The target is a HAD family hydrolase from Coriobacteriia.

Target sequence: MARAFDAIIFDMDGTLVDTERLGFKGWDLAAAELGADVPRELAVSFVGHNEPAVLAMLTDAIGDADLARRVFDLHWQKRRELAETELEAKPSALDALRALKAEGYRLAVASSSGREMIEINLSRAGMLDYFDAITAGTEVENGKPAPDIFLLAAEKLGVEPARAAVIEDSPNGVRAGHAAGMQVYLVPDIIAPTPEIEAMTHEVLSTLADLPAAIARA

Starting minibinder sequence: SSRDAVIAFLRRMIAKMEEQGGGEDIVEQAILGIRSLAIEDGDEEFLRRVEEVYAEFEEVRAELEARRAQ

Co-folded model of the target and the binder:
């Protein structure tokens, strides 16, 4: 084939939708309501981690397990409410999906989130119908940086890992795609990459607007 | 200061990682997230301190990897 890839596998949070910034607003609102201190640095340290890990880090930082639980629960309530009206596609995400779909690539999502949340967020962002497969974090034994989620996504599409590209915003996602034997395109969101992480990527892009051309010249 | 508290928090995460023998992915992304804020803020002294913590993380990660080797 003339093309390098048959499939493009996208991470969701921080790559397709701007959900991490809604999380920051949720922390601010919950902390203010409950009189807790959740500074910006602490909130950033939670990015990309599962709920038990976030709660453990929050508990350690606050030093009061009951307050930490209440802030954590209220944060999720606020985040959910914000997503109903403020969830947005990342810049150029819809245009990139349209262009890649028009070129005949198979498209999938591989997200650490649960399936219901993935489908709701993609539907709210107008993206759900572009994807031929969705793989949720609950479908794999080992989460990112393990390759499991990307390997399963490729399997659902019927595509060999060497024929798939991964689009990610985070170091753990880069490690997962690299470990899967896939070419990784990094579009940083919150976390700037190190030289080690950049060395694991095929290309670092500042915007999804550049992705269709980058995929074509691979 | 709040900067001192952040550094202490990161060092506690590294200490827990060492004690538990795992969790490198969680600790790395936490440190790199805070590093990104330091860069964005242009706070060169805080960035230097966070980079020192990242070096400490790398040493513990290497030690854990060595322990796992046959």
């Amino acid at each position: 084939m003339a093309r390098a890839f048959d499939a493009i596998i996208f991470d969701m949070d921080g790559t397709l939708v701007d959900t991490e910034r809604l999380g920051f607003k949720g922390w601010d609102l919950a902390a203010a309501e409950l009189g807790a201190d959740v500074p910006r640095e602490l909130a950033v340290s939670f990015v990309g981690h599962n709920e038990p890990a976030v709660l453990a880090m929050l508990t350690d930082a606050i030093g009061d397990a009951d307050l930490a639980r209440r802030v954590f629960d209220l944060h999720w309530q606020k985040r959910r409410e914000l997503a109903e009206t403020e969830l947005e596609a990342k810049p150029s995400a819809l245009d990139a999906l349209r262009a890649l779909k028009a070129e005949g690539y198979r498209l999938a999502v591989a997200s650490s989130s649960g399936r219901e949340m993935i489908e709701i967020n993609l539907s709210r962002a107008g993206m759900l119908d572009y994807f031929d497969a969705i793989t949720a974090g609950t479908e794999v034994e080992n989460g990112k940086p393990a390759p499991d989620i990307f390997l399963l996504a490729a399997e659902k599409l019927g595509v060999e890992p060497a024929r798939a590209a991964v689009i990610e915003d985070s170091p753990n996602g880069v490690r997962a795609g690299h470990a899967a034997g896939m070419q990784v395109y990094l579009v940083p969101d919150i976390i700037a990459p190190t030289p080690e992480i950049e060395a694991m990527t095929h290309e670092v892009l500042s915007t999804l607007a550049d992705l269709p051309a980058a995929i074509a010249r691979a | 200061s709040s900067r001192d508290a952040v550094i202490a928090f990161l060092r506690r995460m590294i200490a827990k990682m060492e004690e538990q023998g795992g969790g490198e992915d969680i600790v790395e992304q936490a440190i790199l997230g805070i590093r990104s804020l330091a860069i964005e803020d242009g706070d060169e002294e805080f960035l230097r301190r966070v980079e020192e913590v990242y070096a400490e993380f790398e040493e513990v990660r290497a030690e854990l990897e060595a322990r796992r080797a046959q």

The structures and outcomes described here are a model's predictions, plausible but not verified by measurement.

The first variant carries L37P, and predicted affinity falls sharply. Leu37, in the binder's second helix, lies against the target's Arg40, Glu41 and Val44, whereas proline only grazes Val44 and Ile190. The binder's first helix gains some contacts, but its Ile26 loses a backbone hydrogen bond to the target's His49. Proline probably both removes useful packing and distorts the helix. The starting design remains the reference, the best so far and the base for the next mutation.

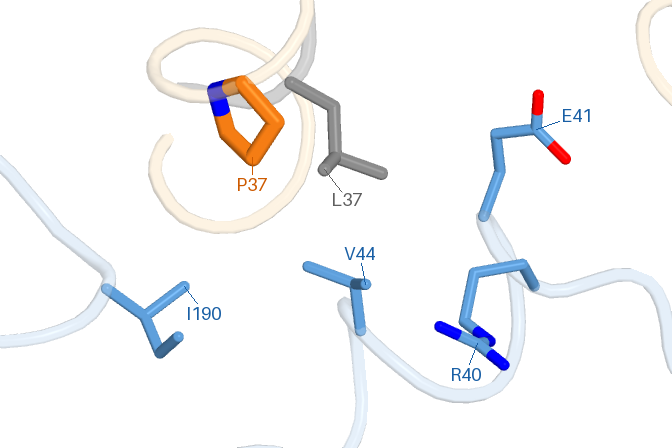
L37P near the target's Arg40, Glu41, Val44 and Ile190, with the old side chain in gray, the new one in orange and target residues in blue. Each close-up shows one of several predicted models, with close polar atoms joined by dashes; the discussion ignores those that don't recur across predictions.

E28K + D41A is far inferior by the score. In the reference, the binder's Glu28 forms a salt bridge with the target's Arg175, and its Asp41 does the same with the target's Arg40. The variant reverses one charge and removes the other, and the model can no longer place the binder reliably. Either loss could be responsible.

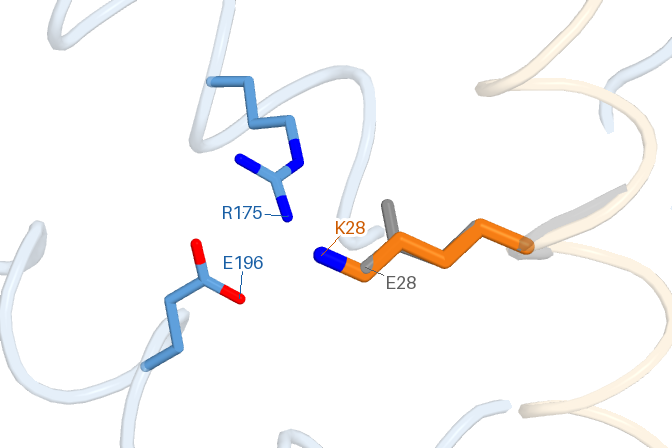
E28K beside the target's Arg175 and Glu196, with the variant laid onto the earlier design's pose.

With E28I + S36V, predicted affinity again drops steeply. Isoleucine cannot pair with the target's Arg175, and valine lacks the hydroxyl through which the binder's Ser36 bonds to the backbone of the target's Ala192. No convincing complex emerges, perhaps because polar target groups are left facing side chains that cannot satisfy them.

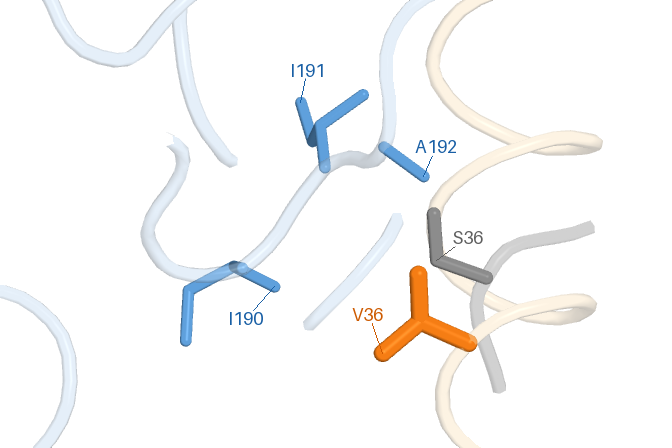
S36V beside the target's Ile190, Ile191 and Ala192.

Predicted affinity decreases with K16G + I26V. Glycine removes a salt bridge from the binder's first helix to the target's Asp60. Valine keeps position 26 in contact with the target's His49, backbone hydrogen bond included, but no longer reaches Met57. The binder's Asp41 also parts from the target's Arg40. The cost may come from these losses together, or from glycine loosening the helix.

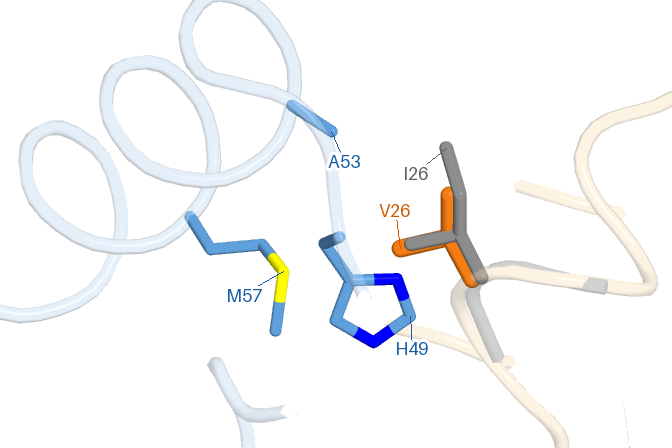
I26V with the target's His49, Ala53 and Met57.

F9K + L32F scores far below the reference. The binder's Phe9 rests on a nonpolar patch formed by the target's Leu42, Met57 and Ala61, an unlikely home for a charged lysine. Its Leu32 fits against the target's Pro171, Ile191 and Thr194, where an aromatic ring may be too bulky. The variant has no dependable pose, so the two effects cannot be separated here.

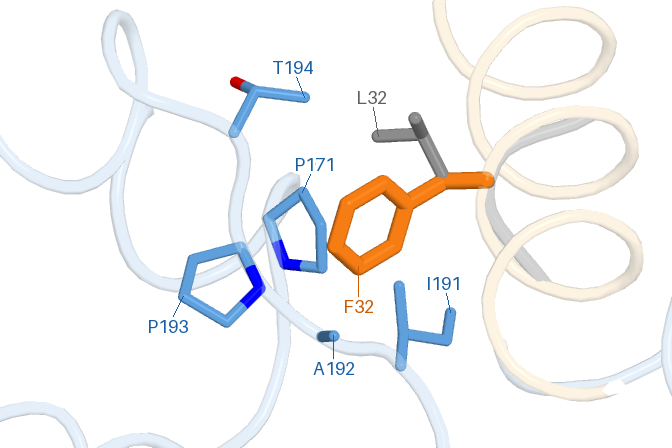
L32F near the target's Pro171, Ile191, Ala192, Pro193 and Thr194, with the variant laid onto the earlier design's pose.

For R12P + E28L, predicted affinity falls. Proline in the binder's first helix gives up the packing and salt bridge that Arg12 made with the target's Asp60, while leucine at 28 merely brushes the target's Arg175. The neighboring binder residue Gln29 also loses part of its hold on the target's Asn172 and Ile191. Some new packing along the first helix apparently fails to compensate.

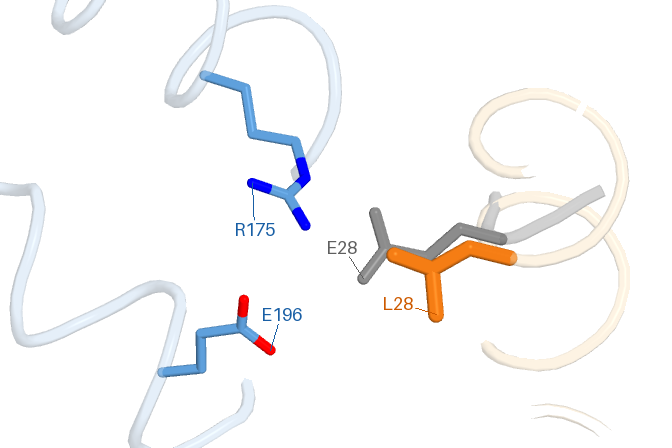
E28L facing the target's Arg175 and Glu196.

I26E leaves predicted affinity about the same, and the reference stands. Glutamate loses the contact with the target's Met57 but still packs against His49 and keeps the backbone hydrogen bond to it. The binder's Lys16 also loses its salt bridge to the target's Asp60. Position 26 seems tolerant, plausibly because a backbone bond does not require a particular side chain.

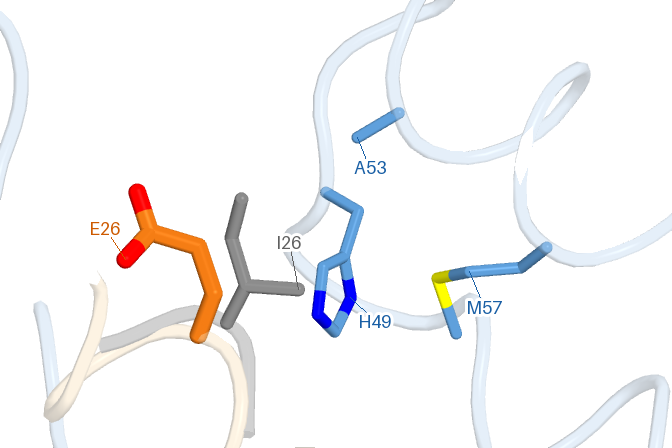
I26E with the target's His49, Ala53 and Met57.

E28D is level with the reference by the score and is not carried forward. The shorter aspartate still forms the salt bridge to the target's Arg175 and no longer sits close to the like-charged Glu196. That relief brings no clear gain. Alongside the earlier variants at position 28, this suggests that negative charge matters more than side-chain length.

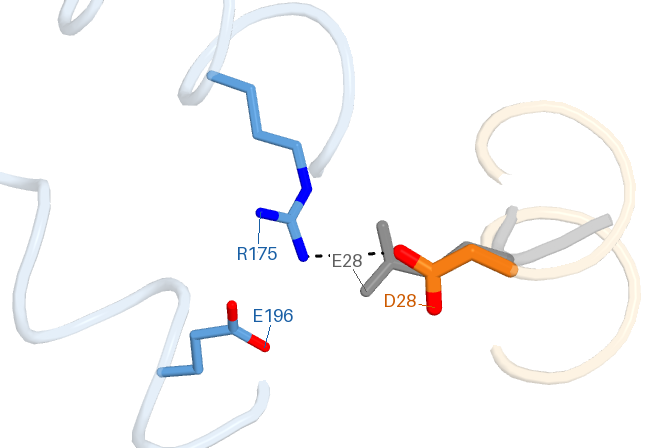
D and E side chains at the site of E28D, beside the target's Arg175 and Glu196.

R12G + D25E brings a large decrease in predicted affinity. Glycine removes the binder's Arg12 salt bridge to the target's Asp60 and may weaken the first helix. Glutamate lengthens the side chain that rested on the target's Pro145 without changing its charge. The model finds no trustworthy binding arrangement, leaving each mutation's share unknown.

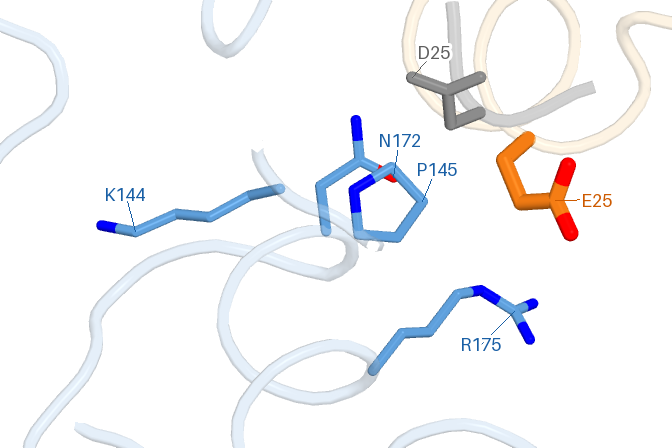
D25E among the target's Lys144, Pro145, Asn172 and Arg175.

With Q29T + F57S, predicted affinity increases, and this variant becomes the reference. The binder's Gln29 reached the target's Pro171, Asn172 and Ile191, hydrogen bonding to Asn172 and to the backbone of Val47. The shorter threonine instead sits against the target's Ser45 and His49 and hydrogen bonds to the histidine. Position 57, in the binder's third helix, has no lasting target contact as either phenylalanine or serine.

Other contacts disappear, including the binder's Arg12 salt bridge and the backbone bond from its Ile26. The contacts therefore do not readily explain the gain, and neither mutation can take the credit alone.

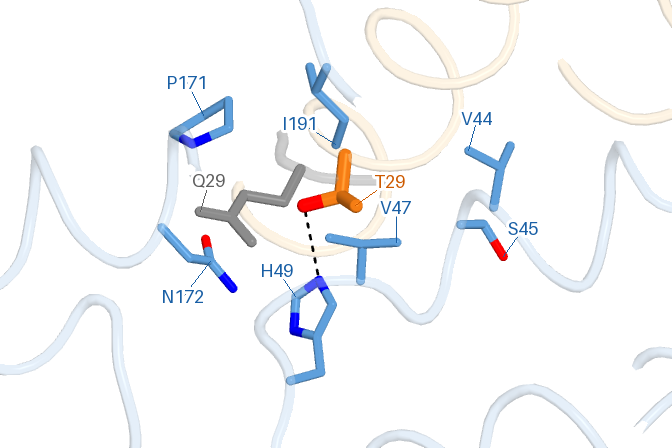
Q29T amid the target's Val44, Ser45, Val47, His49, Pro171, Asn172 and Ile191.

F9L + Y54R is inferior by the score. The binder's Phe9 packs against the target's Leu42 in this reference, but the smaller leucine only skims Leu42 and Asp60. Position 54, in the third helix, stays at the fringe near the target's Thr194 as either tyrosine or arginine. Thinner packing at position 9 is a reasonable suspect, although the arginine could also affect the binder's own fold.

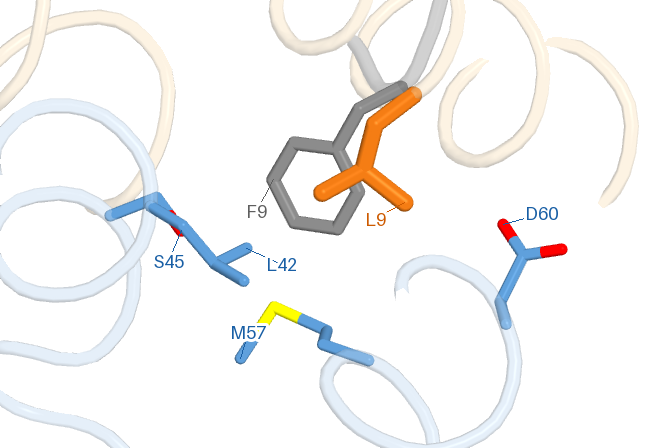
F9L near the target's Leu42, Ser45, Met57 and Asp60, with the old binder laid onto the new pose.

Predicted affinity rises with I34V, making it the new reference. Trimming one carbon from this second-helix residue moves its contact from the target's Glu41 to Ser45. The binder's Ser2 and Arg3 now engage Glu41, and Ser2 also meets the target's Pro39, while the binder's Thr29 loses its hydrogen bond to His49 and its packing on Ser45. The smaller side chain may let the start of the first helix settle closer to the target.

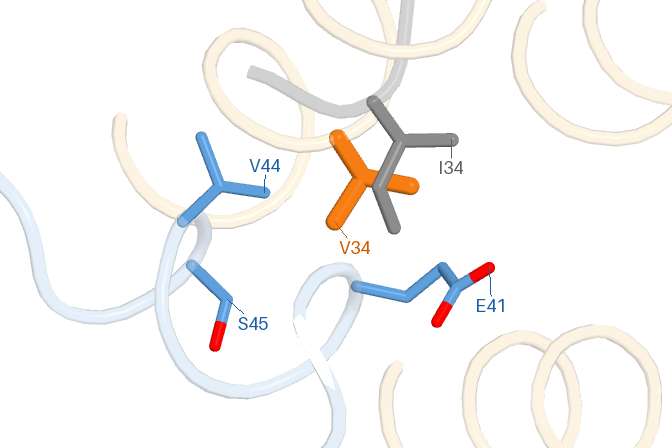
I34V against the target's Glu41, Val44 and Ser45.

R12N + E28P lowers predicted affinity greatly. In the current reference, the binder's Arg12 is again paired with the target's Asp60, and its Glu28 with the target's Arg175. Neither replacement can form a salt bridge, and proline is also liable to disturb the second helix. The binder's position on the target becomes uncertain.

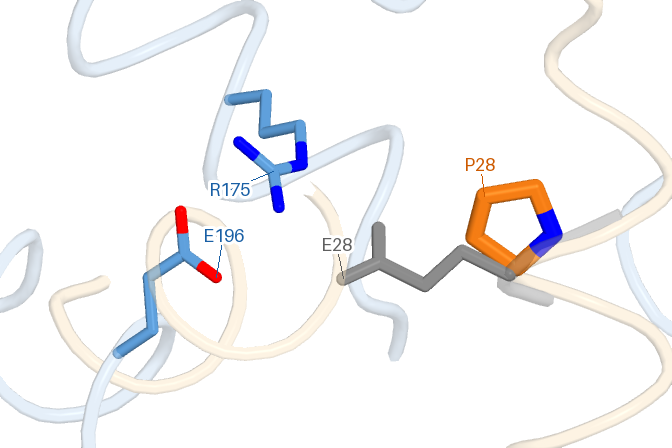
E28P by the target's Arg175 and Glu196, with the variant laid onto the earlier design's pose.

L32F, this time alone, is far inferior by the score. The binder's Leu32 packs against the target's Thr194, and with phenylalanine the model cannot settle on a complex. This mutation is thus enough to cause a large loss in this background, and it may have contributed to the earlier result with F9K. The site probably lacks room for a broad, rigid ring.

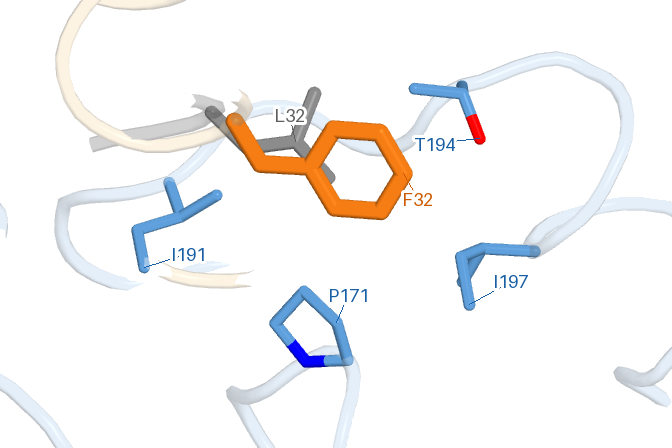
L32F among the target's Pro171, Ile191, Thr194 and Ile197.

S2P + D25F raises predicted affinity and takes over as the reference. Proline keeps position 2 against the target's Pro39 while giving up serine's hydrogen bond to Glu41. Unlike a proline in mid-helix, one at the very start is usually easy to accommodate. Phenylalanine at 25 retains the contact with the target's Pro145 and adds Arg175, both suitable partners for an aromatic face. The binder's Thr29 also gains packing on the target's Gly48. The ring is an appealing explanation, but the proline may contribute too.

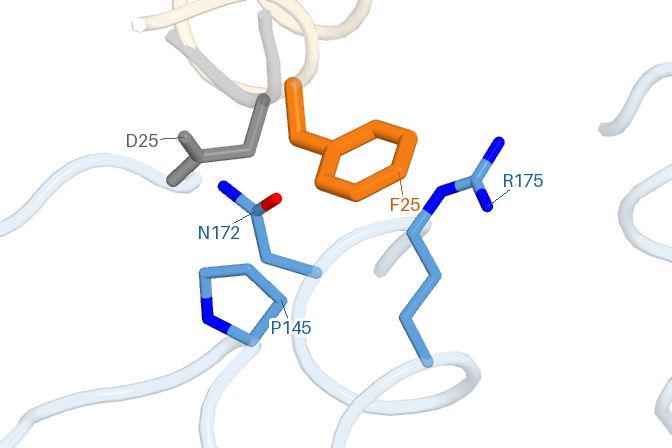
D25F with the target's Pro145, Asn172 and Arg175.

Under L37E + R61Q, predicted affinity falls a long way. Glutamate puts a negative charge where the binder's Leu37 packed on the target's Arg40, Glu41 and Val44. Despite the nearby arginine, that may be a poor exchange beside another acid and a nonpolar valine. Glutamine removes the third helix's salt bridge to the target's Glu196, along with a like-charge encounter with Arg175. No reliable pose remains to distinguish these effects.

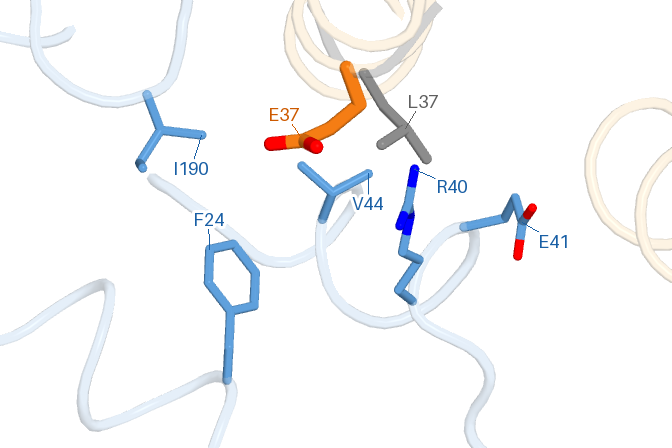
L37E near the target's Phe24, Arg40, Glu41, Val44 and Ile190, with the variant laid onto the earlier design's pose.

K16H makes little difference to predicted affinity and is not kept. The binder's Lys16 forms a salt bridge with the target's Asp60, while histidine makes no persistent contact. That bridge appears dispensable, possibly because the binder's Arg12 can serve the same aspartate.

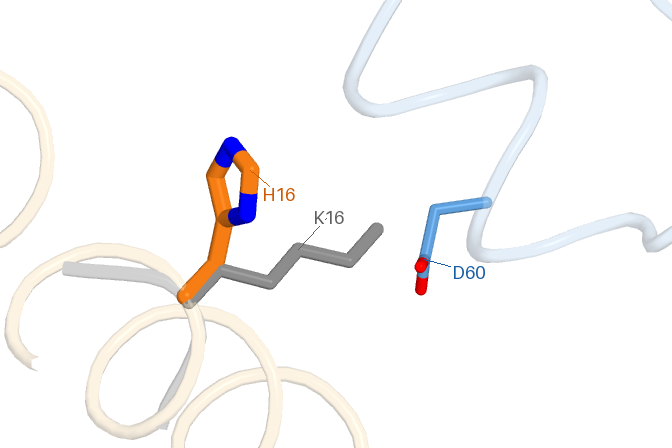
K16H next to the target's Asp60.

The best design overall combines S2P + D25F + Q29T + I34V + F57S. It is far superior to the start by the score, and its interface is predicted with confidence.

Final sequence: SPRDAVIAFLRRMIAKMEEQGGGEFIVETAILGVRSLAIEDGDEEFLRRVEEVYAESEEVRAELEARRAQ

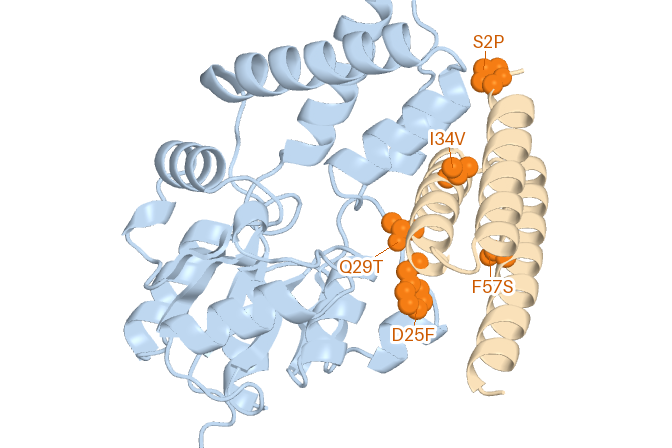
The whole final complex, with the target in pale blue, the binder in pale orange and side chains that differ from the start as orange spheres.

For this target, the predictions favor closely fitted packing from the binder's first two helices. Leu32 suits the site by the target's Thr194, and the smaller valine is preferred to isoleucine at 34, by the target's Ser45. Variants carrying other mutations or a proline also point, less directly, to keeping Leu37 against the target's Arg40, Glu41 and Val44, and Phe9 on its Leu42, Met57 and Ala61. Phe25 against the target's Pro145 and Arg175, Thr29 by its Gly48, His49 and Asn172, and Pro2 by its Pro39 all belong to the best design, though each arrived with a second mutation.

Among polar contacts, the predictions favor an acid, either glutamate or aspartate, at binder position 28 opposite the target's Arg175. They also support keeping Arg12 opposite the target's Asp60, Asp41 opposite Arg40, Arg61 opposite Glu196, and the Ser36 hydroxyl by the backbone of Ile190 and Ala192, although none of these was tested alone. Binder positions 16 and 26 appear more forgiving. The predictions argue against phenylalanine at 32, proline or glycine within the contacting helices, and charged side chains at positions 9 and 37.